Sequence changes in an antibody Fv designed against a helix-turn-helix protein

The target is a helix-turn-helix protein from Lachnospiraceae, possibly one domain of a longer chain. The site is a short loop and its flanking helices, where charged and hydrophobic side chains mingle.

Target sequence: MQIEKYIADKITFLCEKRDISKYRLSQLSGISQSSLGRIMAQENLPSLITLEKICAALGVTLSQLFSGR

Starting Fv: VH: EVQLVESGGGLVQPGGSLRLSCAASGFTLPILSIHWVRQAPGKGLEWVASISWYDGHAYYADSVKGRFTISADTSKNTAYLQMNSLRAEDTAVYYCARLINGFGSSSPYNRSYWGQGTLVTVSS VL: DIQMTQSPSSLSASVGDRVTITCRASQSISDDLAWYQQKPGKAPKLLIYSASTLQSGVPSRFSGSRSGTDFTLTISSLQPEDFATYYCQQYYSEPVTFGQGTKVEIK

Computed backbone of the complex, before any changes:
């Protein structure tokens, strides 16, 4: 599985389990909805800094995000 | 199969109170984000309230702020709308819904689920 | 809040007609727009999300498109079961907001 797809799938899974919208994730993480959209469409590989912000908003660590890899 | 079932509607006098329930089934996750949407007879859809337990916030339309309270009991997989100080203009069919979360089309949770609605009539 | 201005408020059409309904958002909402069909006494039914993606089980005669902040629902060949009221809804920001609806009636 490409890493872009893994990241998108994992973020989607976490948001669905927490029942958090793209709007709310954007507000909590400080990442724009357009940037989140590109990550979720697998058009961009996010930076580690961007991933850390998303993980913090979702209450997980980078280690936990990649635990299935 | 995902289902949302509203209950608790009925006839009430102005100034009265009702508590609506939205029982969810077929979900394997807690109910964290539920919307209440109402429709007055012959009118369009109006958003009323929502709750997201992840960030601990409830949101309300200006027309209901201070009178309505949204809550949930995750052990019963049920959301509630407590309606106080009811007015004639609150007369409507009330739907509970789980709305699209804005993530991609491949997500099983990027779907919309609506209950059948429950009628609230506020009249002398 | 984001205003959704829907037009027309009603229209009359015959079976087989091409029907077009539009919504305009008061600001950019990307593709975060859904279209619903509602029949009397029933809850709204999702037809289209992400502006143009058909929900599972929705006939291919329904389509959606976006040009900037203008969104269009098209029914290519109207069928008897399509006489209903149609609503657009944005989910770009909270609170979600709906258009005022378009009633499609038999001519």
């Amino acid at each position: 599985m490409q890493i872009e797809k893994y990241i998108a799938d994992k973020i989607t899974f976490l948001c669905e389990k927490r029942d958090i919208s793209k709007y709310r994730l954007s507000q909590l993480s400080g990442i724009s909805q357009s940037s989140l959209g590109r990550i979720m469409a697998q058009e961009n590989l996010p930076s580690l800094i961007t991933l850390e912000k998303i993980c913090a908003a979702l209450g997980v660590t980078l280690s936990q995000l990649f635990s299935g890899r | 199969e995902v289902q949302l079932v509203e209950s608790g509607g009925g006839l009430v006098q102005p100034g009265g109170s009702l508590r609506l329930s939205c029982a969810a089934s077929g979900f394997t996750l807690p109910i964290l984000s539920i919307h209440w949407v109402r429709q007055a007879p012959g009118k369009g859809l109006e958003w009323v309230a929502s709750i997201s337990w992840y960030d601990g916030h409830a949101y309300y339309a200006d027309s209901v702020k201070g009178r309505f309270t949204i809550s949930a009991d995750t052990s019963k997989n049920t959301a509630y709308l407590q309606m106080n100080s009811l007015r004639a203009e609150d007369t409507a069919v009330y739907y509970c819904a789980r709305l699209i979360n804005g993530f991609g089309s491949s997500s099983p949770y990027n779907r919309s689920y609506w209950g059948q609605g429950t009628l609230v009539t506020v009249s002398s | 809040d984001i205003q959704m201005t829907q037009s027309p408020s009603s229209l009359s059409a015959s079976v087989g007609d091409r029907v077009t309904i539009t919504c305009r958002a008061s600001q950019s909402i990307s593709d975060d727009l859904a279209w619903y069909q509602q029949k009397p006494g029933k809850a709204p039914k999702l037809l289209i999300y992400s502006a143009s993606t058909l929900q599972s089980g929705v006939p291919s005669r329904f389509s959606g498109s976006r040009s900037g902040t203008d969104f269009t629902l098209t029914i290519s060949s109207l069928q008897p079961e399509d006489f209903a009221t149609y609503y657009c809804q944005q989910y770009y920001s909270e609170p979600v907001t709906f258009g005022q609806g378009t009633k499609v009636e038999i001519k």

Numbering is sequential along each chain. All structures and all reported gains, losses and ties are computational estimates, not measurements. Each mutant is built from and compared with the incumbent, the best design so far.

1. The first mutant carries VH I31S and L32M in CDR-H1, and VH S105K and Y109R in CDR-H3. L32 rests against target D19 and Y109 against target E16; I31 and S105 make no steady contact. It is predicted to outperform the starting design and becomes the incumbent. S31 and M32 graze D19, while K105 stays free. R109 forms a salt bridge with D19 and hydrogen bonds to the target backbone at C15 and I20. A cation plausibly suits this acidic patch, although no change is isolated.

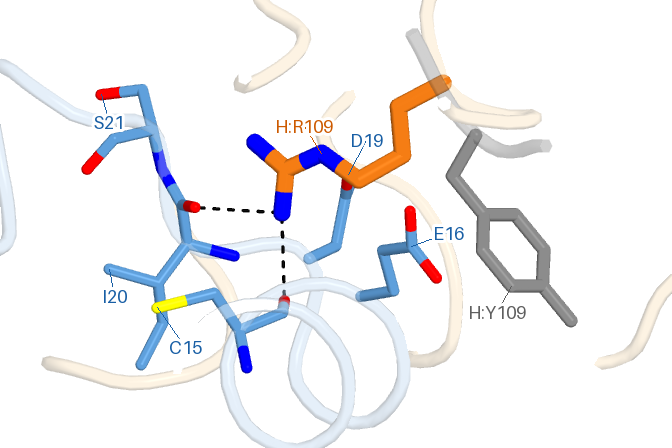
VH Y109R beside target C15, E16, D19 and I20, with the old side chain gray, the new one orange and target residues blue. These views use one predicted model apiece and draw its polar contacts as dashes; the text follows the consensus of the predictions, so the two can differ.

2. VH S33N and R98I accompany VL S93Y and E94M. S33 makes a backbone hydrogen bond and R98 a salt bridge to target D19. In CDR-L3, S93 and E94 contact target Y23, and E94 pairs with target R24. Following these changes, predicted binding is sharply reduced. No reliable complex emerges; removing charged partners of both D19 and R24 may contribute.

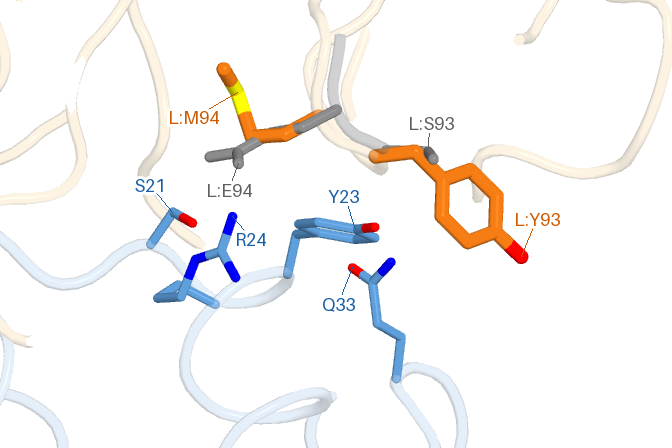
VL E94M and S93Y, overlaid on the earlier pose, near target Y23 and R24.

3. VH N101P and S107R join VL D32E and E94D. N101 touches target S21, S107 hydrogen bonds to target E16, and D32 and E94 pair with target K22 and R24, respectively. The set makes for a much worse predicted binder, with no dependable placement. Both acids keep their charge, so altered reach or a proline-constrained CDR-H3 may be responsible.

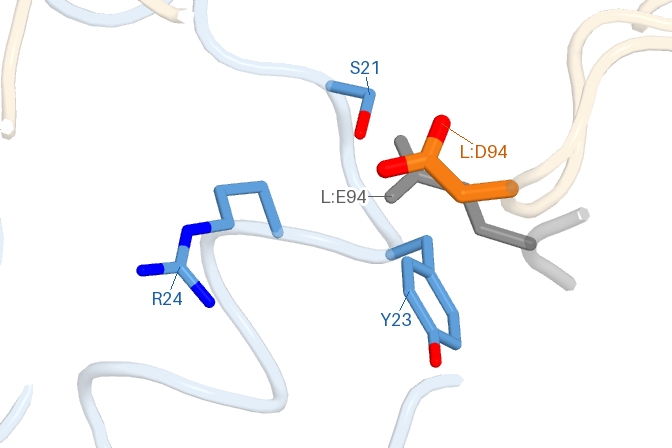
VL E94D near target S21, Y23 and R24.

4. VL Y92A and S93T alter CDR-L3, where Y92 meets target Q33 through packing and a backbone hydrogen bond, and S93 touches target Y23. The computed effect on binding is strongly negative. The binding mode is uncertain, but losing the aromatic ring may leave the loop poorly supported.

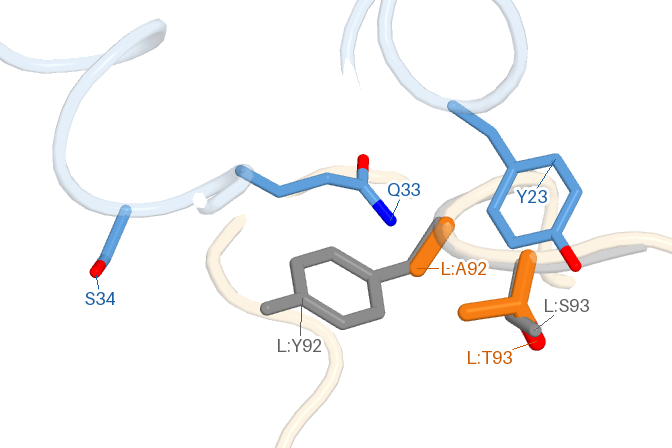
VL Y92A and S93T, overlaid on the earlier pose, near target Y23 and Q33.

5. VL Y92F removes a hydroxyl from the residue contacting target Q33, and VL E94D shortens the partner of target R24. Relative to the incumbent, modelled binding deteriorates. F92 keeps the backbone hydrogen bond but loses its packing, and D94 touches target Y23 without the R24 salt bridge. VH F103 and R109 also shed contacts, suggesting a looser fit overall.

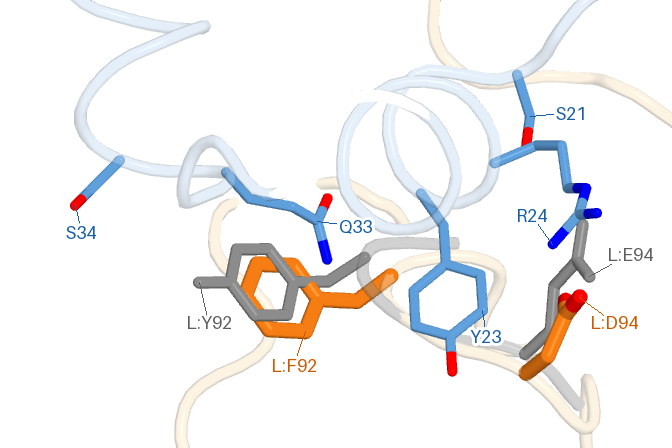
VL Y92F and E94D near target Y23, R24 and Q33.

6. VH R109W replaces the arginine engaging target C15, E16, D19 and I20, while VL S93E replaces a serine against target Y23. The mutant is predicted to perform like the incumbent, which stays. W109 contacts only E16, E93 still meets Y23, and VH N101 gains a hydrogen bond to D19. The arginine's network appears dispensable, or its loss is offset.

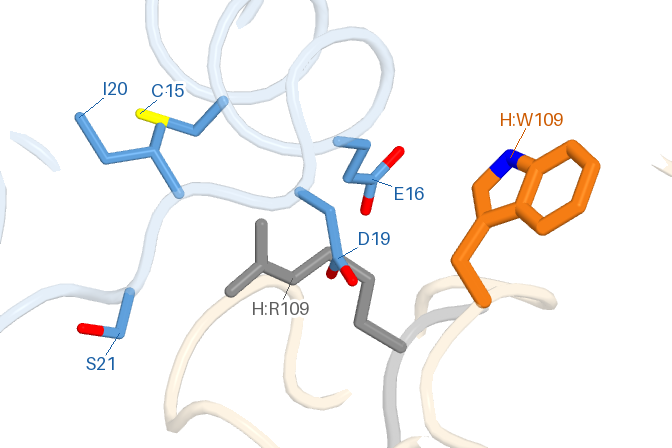
VH R109W beside target C15, E16, D19 and I20.

7. VH F103M and R109S combine with VL D32L. F103 lies among target C15, S21, K22, L25 and M40, R109 pairs with target D19, and D32 with K22. After these changes, expected binding is reduced, and the complex cannot be placed reliably. Losing a rigid ring in a partly hydrophobic patch, along with the ion pairs, may explain this.

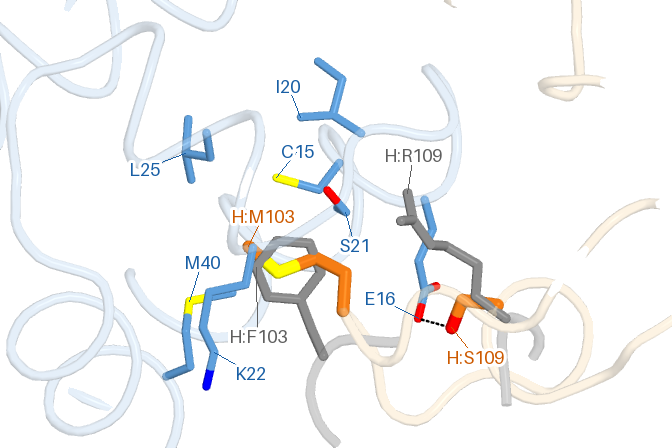
VH F103M and R109S near target C15, K22, L25 and M40.

8. VH G102S and VL S30D alter residues without steady target contact, and VL S93E again alters a neighbor of target Y23. Together they make for a better predicted binder, the new incumbent. D30 in CDR-L1 forms a salt bridge with target K22, E93 keeps Y23, and S102 stays free. VH F103 shifts from target K22 and L25 toward E16 and I20. Added negative charge near the lysine is a plausible cause.

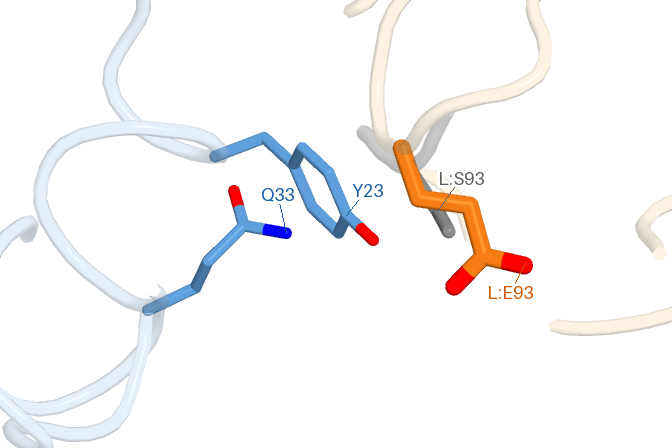
VL S93E near target Y23 and Q33.

9. VH S33I changes a residue whose backbone hydrogen bonds to target D19, and VH W53G removes a CDR-H2 ring with no steady target contact. The predicted effect is positive, and both are carried forward. I33 keeps the bond and adds packing against D19 and target R24. VH S102 now bonds to the backbone of target K22, and VH F103 returns to K22 and L25. Removing the tryptophan may let the loops settle differently.

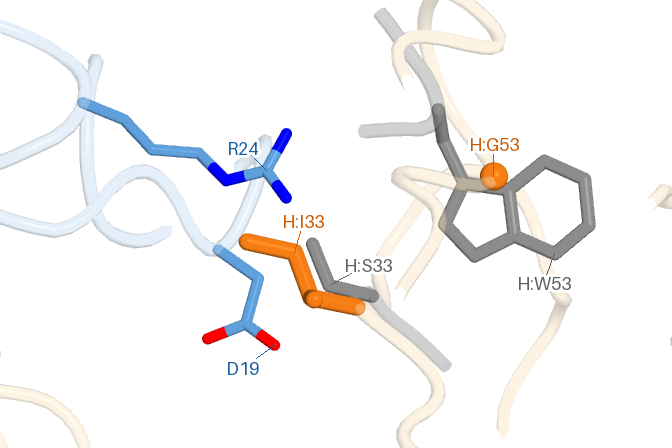
VH S33I and W53G near target D19 and R24.

10. VH G104K accompanies VL E93M and E94Y. G104 grazes target T12 and E16, both glutamates contact target Y23, and E94 pairs with target R24. Computed binding deteriorates sharply. K104 gains a salt bridge with target D9, M93 and Y94 retain Y23, and VH D55 takes over pairing with R24. These contacts do not explain so large a loss.

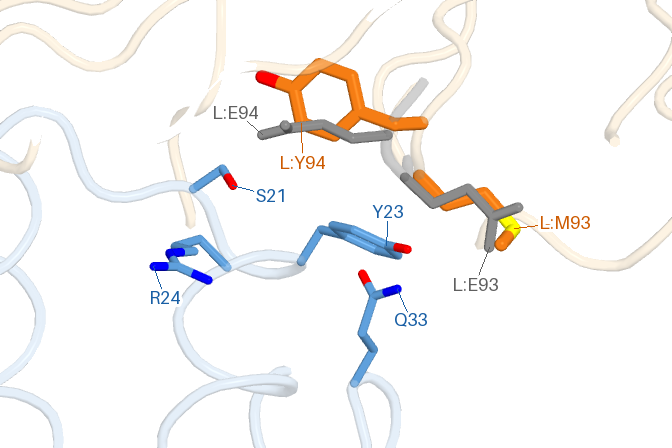
VL E94Y and E93M near target Y23 and R24.

11. VH P30Y replaces a CDR-H1 proline skimming target R18, and VL E94N neutralizes the glutamate contacting target Y23 and R24. The mutant is predicted to underperform the incumbent by a wide margin. With no trustworthy structure, the effects of added bulk and lost charge cannot be separated.

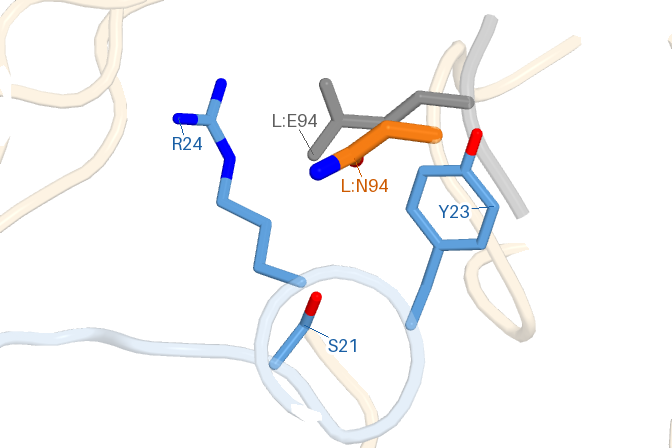
VL E94N, overlaid on the earlier pose, near target Y23 and R24.

12. VL E94P changes the same partner of target Y23 and R24, and VL V96L enlarges a residue without steady target contact. Following these changes, predicted binding is enhanced, and the mutant becomes the incumbent. P94 rests against Y23, L96 stays off the target, and VH D55 and H57 engage R24. An acid at VL 94 is therefore not essential. Since R24 also finds these partners in mutant 10, the gain may instead reflect a better-shaped CDR-L3.

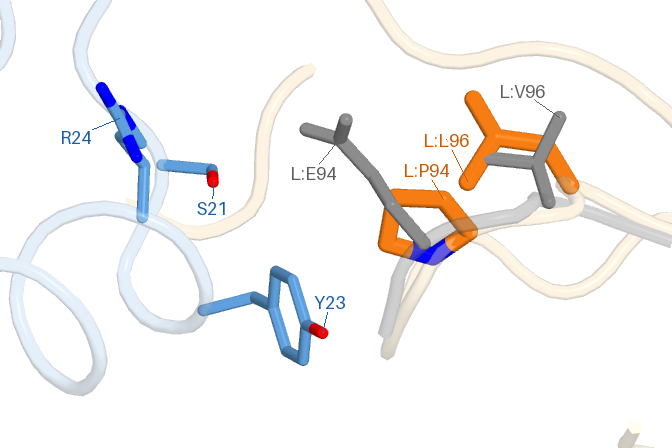
VL E94P and V96L near target Y23 and R24.

13. VH T28D alters a non-contacting residue, and VH I33S restores serine where isoleucine meets target D19. The pair makes for an essentially unchanged predicted binder and is not retained. D28 stays free. S33 keeps the backbone bond and adds a hydrogen bond to the D19 backbone, while VH Y54 gains contacts with target L28, A57 and L58. These may compensate for the lost isoleucine packing.

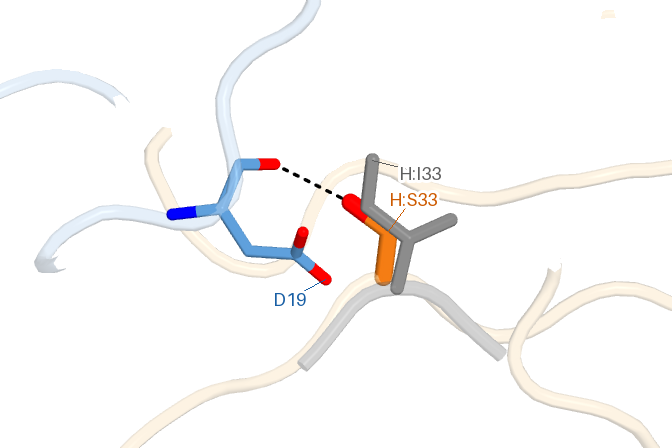
VH I33S beside target D19.

14. VH P30K, at the proline skimming target R18, accompanies VH I33S beside target D19. The computed effect is neutral, so the incumbent stays. K30 makes no steady contact, and S33 and VH Y54 behave as in mutant 13. Isoleucine thus seems unnecessary here, hinting that W53G mattered in mutant 9.

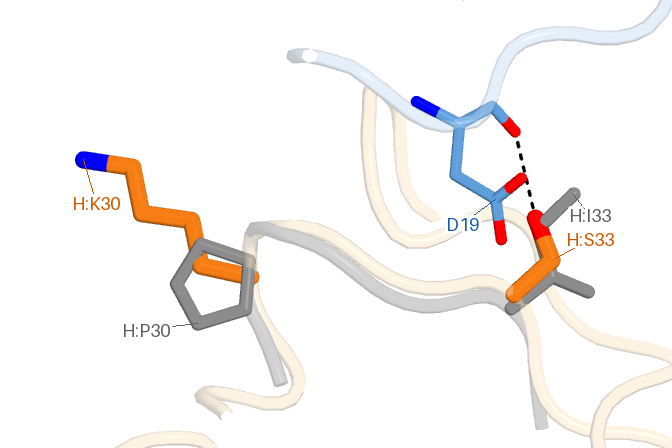
VH I33S and P30K near target D19.

15. VH H57L and N101S join VL D32Y. H57 hydrogen bonds to target R24, N101 hydrogen bonds to target D19 and touches S21, and D32 only brushes target K22. Modelled binding deteriorates greatly, and no reliable complex is obtained. Leucine lacks hydrogen-bonding side-chain atoms and serine has less reach than asparagine, so both polar anchors may suffer.

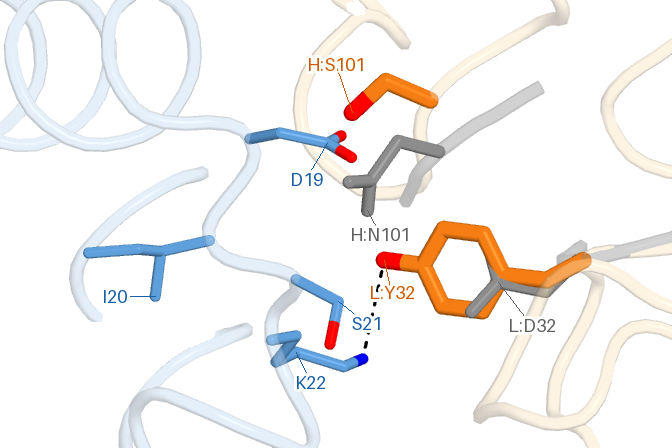
VH N101S and VL D32Y near target D19, S21 and K22.

16. VH Y54L and D55A alter CDR-H2, where Y54 lies against target R18 and I20 and D55 pairs with target R24. The mutant is predicted to fall far below the incumbent. Its placement is uncertain, but losing aromatic packing together with the arginine's countercharge is a likely reason.

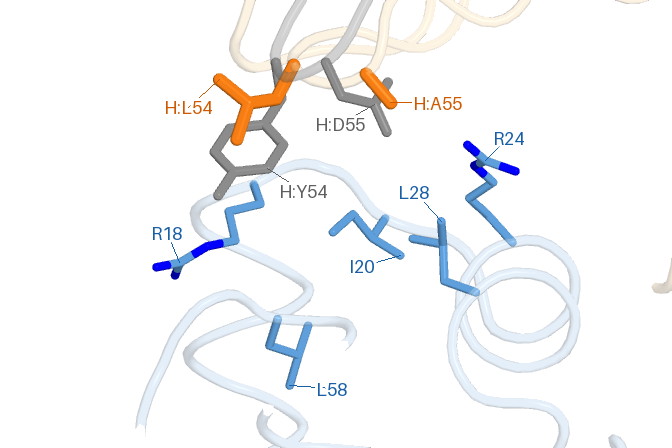
VH Y54L and D55A near target R18, I20 and R24.

17. VH P30L and VL Y92L replace residues that graze target R18 and rest against target Q33, respectively. With these changes, expected binding is reduced. L30 makes no steady contact and L92 still meets Q33, so the contacts offer little explanation. Every mutant lacking VL Y92 fares worse, though each carries another change.

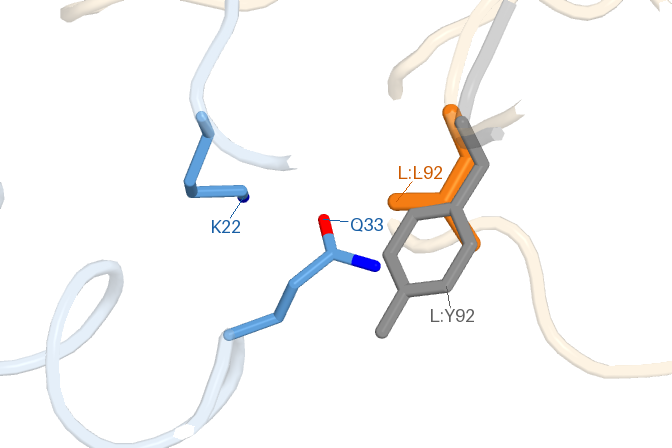
VL Y92L near target K22 and Q33.

Mutant 12 is the best design overall and accumulates the changes of mutants 1, 8, 9 and 12. It is predicted to bind far better than the starting Fv, with moderate confidence in the modelled interface.

Final Fv: VH: EVQLVESGGGLVQPGGSLRLSCAASGFTLPSMIIHWVRQAPGKGLEWVASISGYDGHAYYADSVKGRFTISADTSKNTAYLQMNSLRAEDTAVYYCARLINSFGKSSPRNRSYWGQGTLVTVSS VL: DIQMTQSPSSLSASVGDRVTITCRASQSIDDDLAWYQQKPGKAPKLLIYSASTLQSGVPSRFSGSRSGTDFTLTISSLQPEDFATYYCQQYYEPPLTFGQGTKVEIK

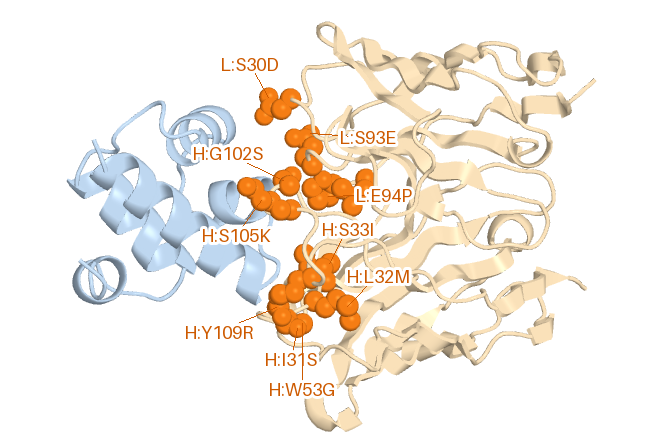
The final complex, with the target pale blue, the binder pale orange and side chains that differ from the start as orange spheres.

The predictions favor a binder that complements the charges around the target's loop. Target D19 takes a cation at VH R98 and hydrogen bonds from VH N101 and the backbone of VH 33, where serine or isoleucine serves. Target R24 takes an acid at VH D55 and a polar ring at VH H57, and target K22 an acid at VL D30. Aromatic side chains supply packing: VH Y54 against target R18 and I20, VH F103 against target C15, and VL Y92 against target Q33. Target Y23 is met by VH Y59 and VL E93 and P94.

The predictions disfavor stripping these polar partners or replacing Y54, F103 or Y92 with non-aromatic side chains. At VL 94, proline is the only replacement found in an improved mutant, whereas M, D, Y and N occur only in poorer ones. Because every mutant combines changes, these preferences remain inferences.